Designing a minibinder against an archaeal retroviral-type aspartyl protease

The target is an archaeal protein of the retroviral aspartyl protease family, possibly a single domain of it. The binding site spans several strands and loops, an acidic helix and the C-terminal tail.

Target sequence: MVRRFDRIRIYKDERLLEVDALFDTGSSESYLAERVAEKVGYERYEEPLKVPLAVESYDAEIIGYSTCFLEIAGYRLPTIKALGVIKGLRVDAIVGIDIIEPYEITLEKDRITYKRSPPGPYLF

Starting binder, 85 residues: MRRLSLREAVDIAFELLEKYPDRFRNRLRRLKHALKQSSSKKALRQFLADVFDHIYFAGKPLDDDLYVAIYQNGDQVEFYLYRRR

Co-folded model of the target and the binder:
């Protein structure tokens, strides 16, 4: 499990927000803190989805999801991402293996590098 | 190519995710939950685009040469059955 922080940009509905994101190969999915999602907008669930998180020893509640574009290491990912929104998350965002692996993001000693690769057939 | 309805795209996504449940366990749980909620159709289509993105990175076609193609124009998302030659 490798963890490292880096700045990312989040684009939704003409809003731009820059946050520190935890890049965590121990997380299968990617998430936003509730406070971040409130600034960019998200779909709120009536009933939260409870999941275990590796970050702390308590269950996390996914209270919704935000569909947004991400910019990582200066490169805008080509497709919209659906990030789970977690109440009480101590970091602003988690970038998990669902983004790290397909985009070949490398977590080096002092930096994050990014290799852009189209993942499959797209119509734009 | 044939354009898919939202319901058809959801059905295909479930079929693909359920074939490989260990790999897609969390995504499957999230899709099931999102469908039970009162999400907008627009947001649900965007959610599905990310789901199909994950399936394609895993190299999981519908069958030998049949895939779901994602049309994305800004925040608009539509899906098509696509035959890879």
């Amino acid at each position: 499990m490798v963890r490292r922080f880096d700045r990312i940009r989040i684009y939704k509905d003409e809003r731009l927000l820059e946050v520190d994101a935890l890049f965590d190969t121990g997380s299968s999915e990617s998430y936003l803190a509730e406070r971040v999602a409130e600034k960019v907008g998200y779909e709120r669930y009536e009933e939260p989805l409870k999941v275990p998180l590796a970050v702390e020893s308590y269950d996390a509640e996914i209270i919704g999801y935000s569909t947004c574009f991400l910019e990582i290491a200066g490169y805008r990912l080509p497709t919209i991402k659906a990030l789970g929104v977690i109440k009480g998350l101590r970091v602003d965002a988690i970038v998990g293996i669902d983004i790290i692996e397909p985009y070949e993001i490398t977590l080096e000693k002092d930096r994050i590098t990014y290799k852009r690769s189209p993942p499959g057939p797209y119509l734009f | 190519m044939r354009r898919l309805s939202l319901r058809e795209a959801v059905d295909i996504a479930f079929e693909l995710l359920e074939k490989y449940p260990d790999r897609f366990r969390n995504r499957l749980r999230r899709l099931k939950h999102a469908l039970k909620q009162s999400s907008s159709k627009k947001a649900l289509r965007q959610f599905l685009a990310d789901v199909f993105d994950h399936i394609y990175f895993a190299g999981k076609p519908l069958d030998d040469d049949l895939y779901v193609a994602i049309y994305q124009n800004g925040d608009q998302v539509e899906f098509y059955l696509y035959r890879r030659r």

The structures and outcomes below come from a computational model, so they are plausible but untested predictions. Each variant is built from, and compared with, the best design so far, called the incumbent. Target residues are marked as such, and all others belong to the binder.

1. What does A58L do in helix 3? The modelled interface improves. Ala58 has no stable contact, whereas leucine grazes target Glu101. His54 also gains packing on target Pro102, and Arg30 on target Ile62. The larger nonpolar side chain may help seat the helix, although its own contact is light. This variant becomes the incumbent.

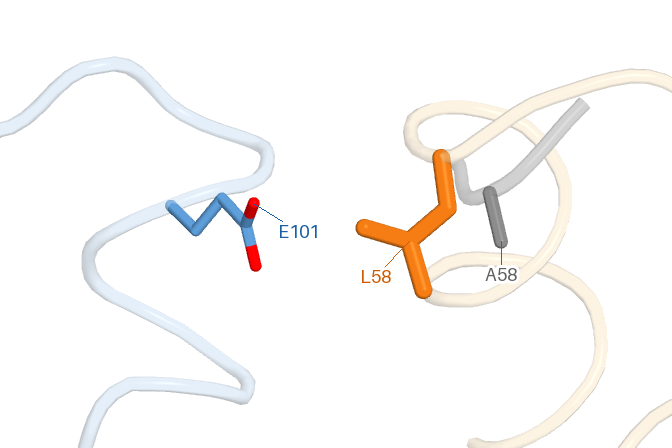
A58L beside target Glu101, with the old side chain in gray, the new one in orange and the target in blue. Here and below, any dashes link polar atoms that lie close in one sampled model; some don't hold up in repeat predictions, and the text doesn't count them.

2. How does H54R, one turn earlier, fare? It is predicted to be neutral, and the incumbent stays. His54 rests on target Asp98 and Pro102, while arginine keeps only the Asp98 contact. A positive charge might seem suited to this acidic area, but no salt bridge forms here.

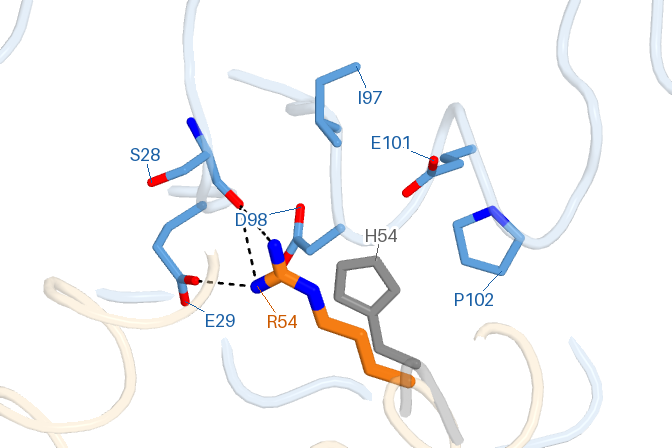
H54R with target Glu29, Asp98, Glu101 and Pro102.

3. What follows from F47M in helix 3? The modelled interface deteriorates, so Phe47 is kept. Both side chains lie against target Tyr65 and Ala82, but the packing that Arg30 and His54 gained with A58L disappears. A rigid aromatic ring probably fills this spot better than flexible methionine.

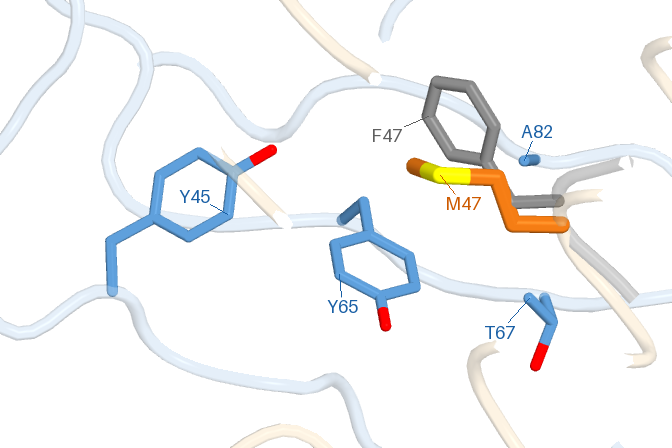
F47M with target Tyr45, Tyr65, Thr67 and Ala82.

4. What is the effect of Y80A in strand 2? It is predicted to be strongly deleterious and is dropped. Tyr80 packs against target Leu123, and with alanine the model cannot place the binder reliably. The ring may support the target's tail, the binder's own fold, or both.

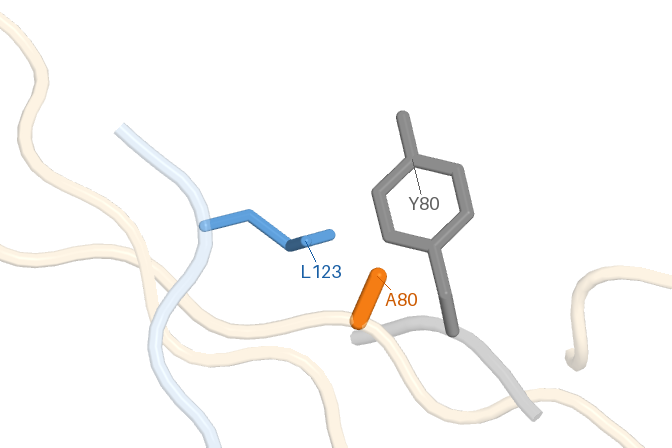
Y80A, overlaid on the incumbent's pose, with target Leu123.

5. How does helix 2 respond to R23Q/R27E/H33K? The modelled interface deteriorates sharply, and the variant is discarded. In the incumbent, Arg23 forms a salt bridge with target Glu101, and Arg27 with target Glu29 and Asp98. His33 lies on target Tyr45 and Leu49 and hydrogen-bonds to the target's Glu47 backbone. The variant has no dependable pose. Reversing the charge at 27 beside acidic residues is a likely cause, but no mutation is tested alone.

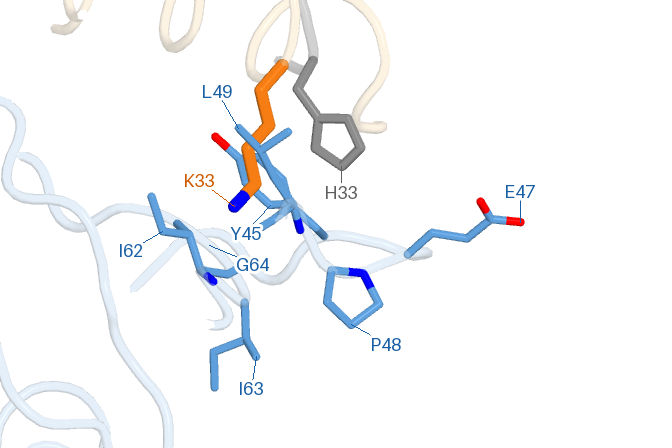
H33K, overlaid on the incumbent's pose, with target Tyr45, Glu47 and Leu49.

6. What about D50S/I70V/Y71R, in helix 3 and strand 1? The combination is predicted to be deleterious and is not kept. Ser50 still touches target Lys81, but lacks aspartate's salt bridge to it and hydrogen bond to the target's Ala82 backbone. Val70 loses the backbone pairing with target Pro121 and Leu123, and Arg71 keeps target Phe124 but leaves Leu123. These losses seem to outweigh removing a negative charge near target Asp98.

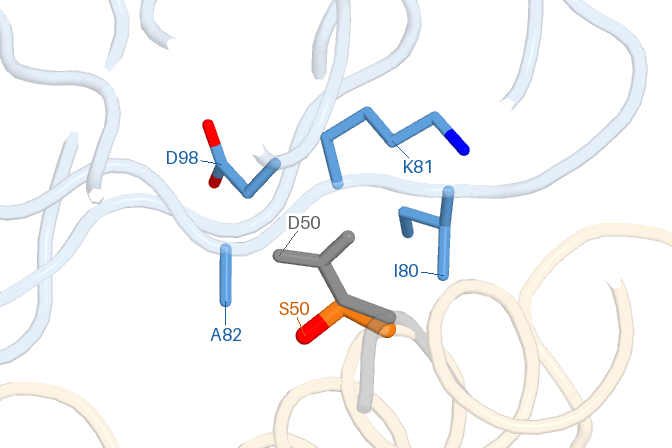
D50S with target Ile80, Lys81, Ala82 and Asp98.

7. Where does L44K/D53V/Y71D, in the same helix and strand, lead? The modelled interface deteriorates greatly, and the incumbent stands. Lys44, like leucine, only brushes target Tyr65. Val53 stays on target Thr79 but cannot reproduce aspartate's salt bridge to target Lys81 or its hydrogen bonds to target Tyr103 and Tyr122. Asp71 gives up tyrosine's packing on target Leu123 and Phe124. Either loss could matter, as could a charge at 44.

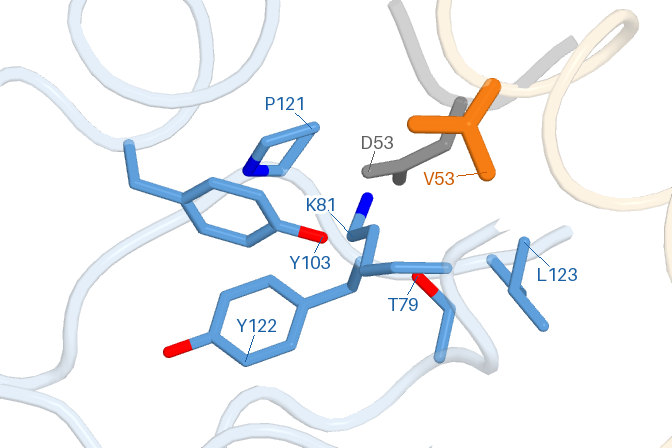
D53V with target Thr79, Lys81, Tyr103 and Tyr122.

8. What happens with H54R/F57R/I70V, again in helix 3 and strand 1? This set is predicted to be beneficial. Arg54 now bridges to target Glu29 while retaining histidine's packing on target Asp98 and Pro102. Arg57, like phenylalanine, covers target Pro102, but trades target Pro118 for Tyr103. Val70 gives up backbone pairing with the tail and only skims it. Added positive charge plausibly suits this acidic surface, but H54R alone is neutral, so the gain belongs to the combination. All three mutations join A58L in the new incumbent.

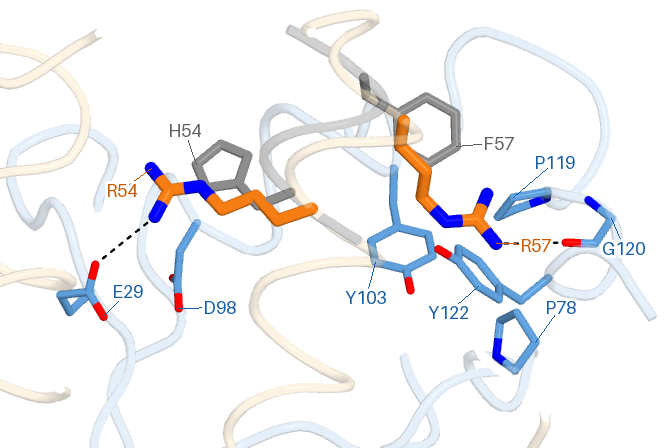
F57R and H54R with target Glu29, Asp98 and Tyr103.

9. Does D22E in helix 2 matter? The modelled interface is essentially unchanged, and Asp22 stays. Neither residue makes a lasting target contact, and the charge is the same.

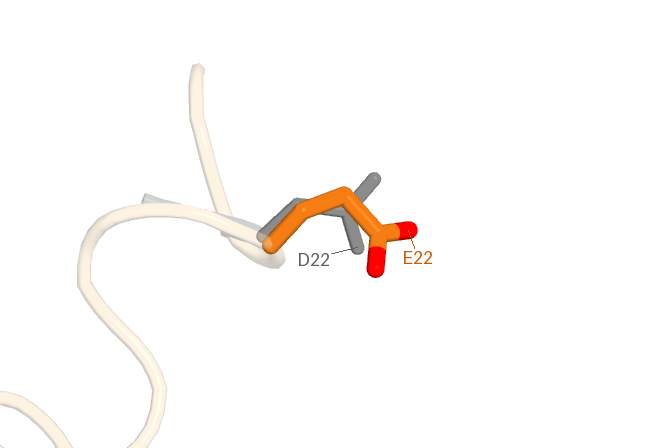
D22E, with no target residue close enough to be drawn.

10. What comes of S38G/S39F/V77F, in the loop after helix 2 and in strand 2? The predicted effect is severely deleterious, and none is retained. Position 38 has no steady contact either way. Phe39 packs on target Tyr45 and Tyr65 but forfeits serine's hydrogen bond to Tyr65. Phe77 newly reaches target Ile80, while Ala43 leaves target Tyr65 and Gln72 leaves target Phe69. The added rings may displace their neighbours, or glycine may loosen the loop.

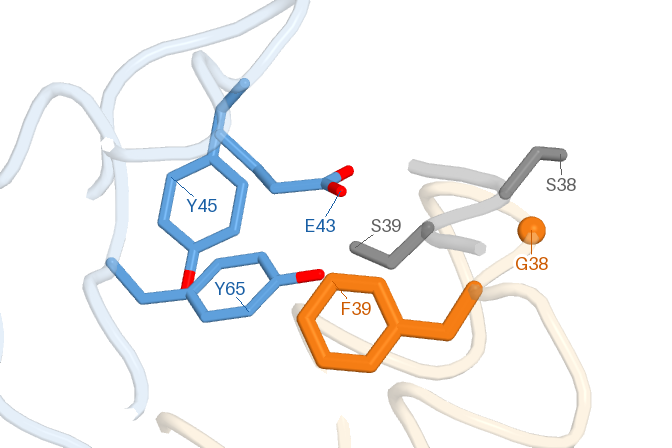
S39F and S38G with target Glu43, Tyr45 and Tyr65.

11. How does Y56I/R57M/Q72I, in helix 3 and strand 1, compare? The modelled interface deteriorates, so the variant is set aside. Ile56 loses tyrosine's contact with target Leu123, while Met57 preserves the packing on target Pro102 and Tyr103. Ile72 moves from target Phe69 to Thr79 and Ile80, without glutamine's hydrogen bonds to the target's Pro78 and Ile80 backbone. Nonpolar contact seems not to replace those bonds, though the blame cannot be divided.

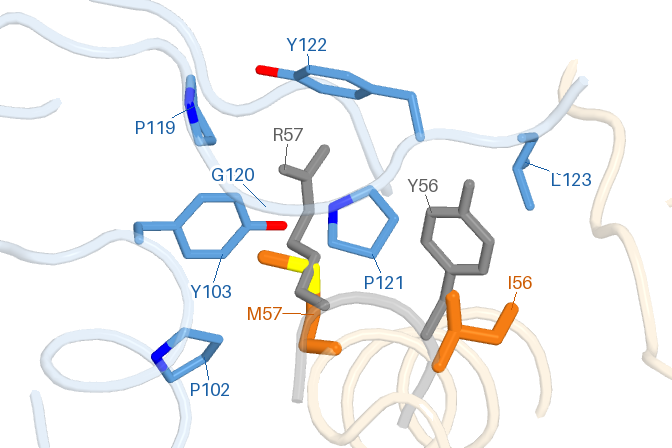
R57M and Y56I with target Pro102, Tyr103 and Leu123.

12. What does R27K/R30M/R57Y do across helices 2 and 3? It is predicted to be deleterious, and the arginines remain. Lys27 loses the salt bridges to target Glu29 and Asp98. Met30 packs on target Ile62 and Gly84 but cannot pair with Glu29, and Arg54 loses its bridge there too. Tyr57 keeps target Pro102 and swaps target Tyr103 for Glu101. New backbone hydrogen bonds at 27 and 30 apparently fail to offset the broken charge network.

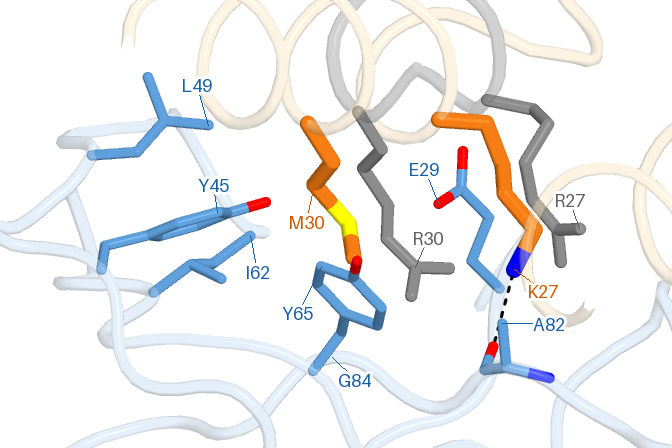
R30M and R27K with target Glu29, Ile62, Ala82 and Gly84.

13. And R27H/A34G/R57Q, in the same helices? The modelled interface deteriorates by a wide margin, leaving the incumbent in place. His27 merely grazes target Glu29, with arginine's salt bridges gone. Gly34 loses alanine's packing on target Tyr65 and may weaken the helix. Gln57 holds target Pro102 but not Tyr103. Arg23 also parts from target Glu101, and new salt bridges elsewhere do not seem to compensate.

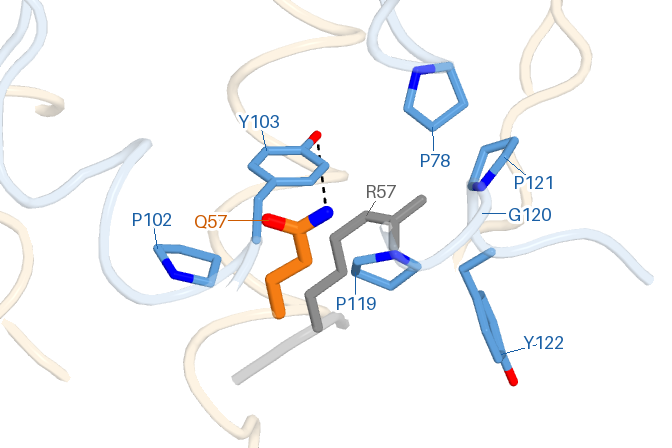
R57Q with target Pro102, Tyr103 and Tyr122.

14. What results from H33L/F47Y/L58D, also in helices 2 and 3? These mutations are predicted to be highly deleterious together and are rejected. Leu33 keeps target Tyr45 and Leu49 but loses the hydrogen bond to the target's Glu47 backbone. Tyr47 has the same partners as phenylalanine. Asp58 loses leucine's packing on target Glu101 and Pro102, and Glu101 may repel it. That fits the benefit of A58L, without proving Asp58 responsible.

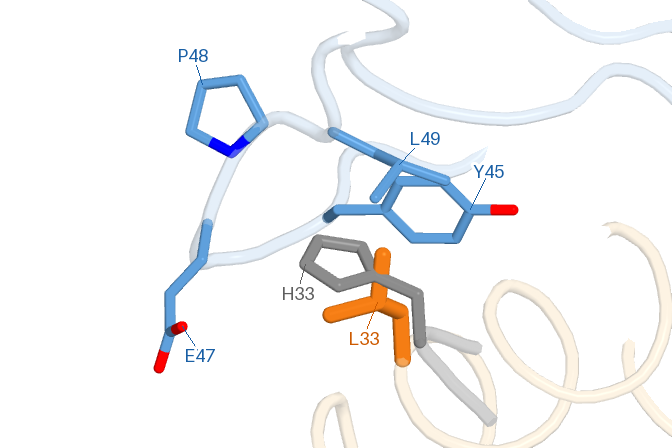
H33L with target Tyr45, Glu47 and Leu49.

15. What is the outcome of F52W in helix 3? The modelled interface deteriorates, and Phe52 is retained. Neither ring has a stable target contact, yet Arg54 leaves target Pro102, and Leu58 leaves both it and target Glu101. The effect appears indirect, perhaps because the bulkier ring shifts the helix.

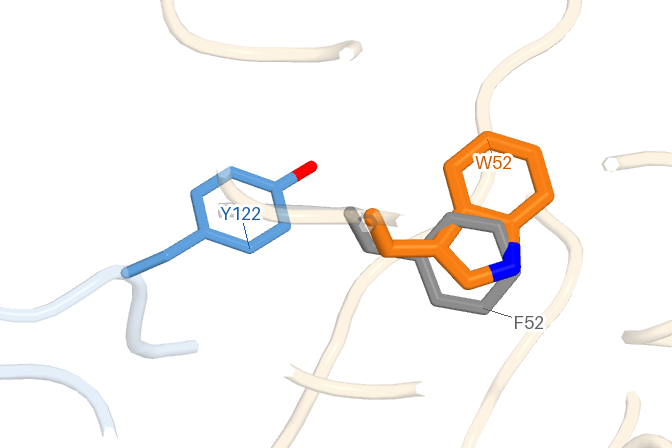
F52W with target Tyr122.

16. How does helix 3 take A43R/F52Y/R57Y? The variant is predicted to be deleterious and is not adopted. Arg43 forms salt bridges with target Asp13 and Glu43, but approaches the positive target Lys12 and loses alanine's packing on target Tyr65. Position 52 still has no steady contact. Tyr57 keeps target Pro102 and exchanges target Tyr103 for Glu101 and Leu123, while Arg23 loses its bridge to target Glu101. The new charge pairs may cost too much in fit.

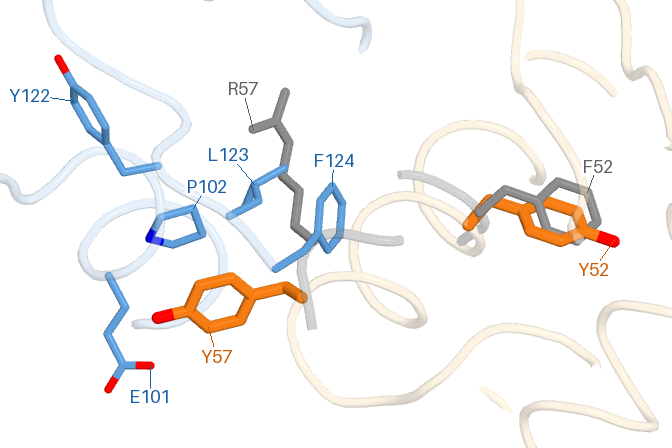
R57Y and F52Y with target Glu101, Pro102 and Leu123, the old binder overlaid on the new pose.

The best design overall is variant 8, which carries H54R/F57R/A58L/I70V. Its modelled interface improves on the starting one and is predicted with confidence.

Final binder: MRRLSLREAVDIAFELLEKYPDRFRNRLRRLKHALKQSSSKKALRQFLADVFDRIYRLGKPLDDDLYVAVYQNGDQVEFYLYRRR

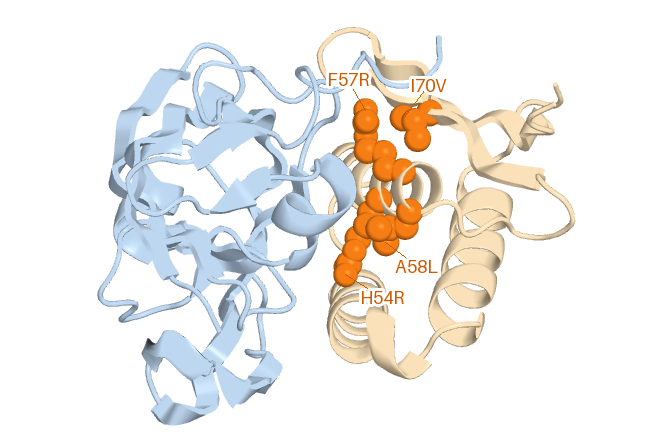
The final complex, with the target in pale blue, the binder in pale orange and the mutated side chains as orange spheres.

The predictions favor a binder that meets the target's acidic Glu29, Asp98 and Glu101 with arginines at 23, 27, 30 and 54, and target Lys81 with aspartates at 50 and 53. They favor leucine at 58 and arginine at 57 over target Pro102, phenylalanine at 47 and alanines at 34 and 43 against target Tyr65, and tyrosines at 56, 71 and 80 on target Leu123 and Phe124. His33, Ser39 and Gln72 supply hydrogen bonds that nonpolar replacements lose. Single mutations support Phe47, Phe52, Leu58 and Tyr80, while the other preferences are inferred from contacts and combinations.

The predictions disfavor negative charge facing the acidic patch, removing the ring at 47 or 80, enlarging the one at 52, and adding contacts at the expense of existing salt bridges and hydrogen bonds.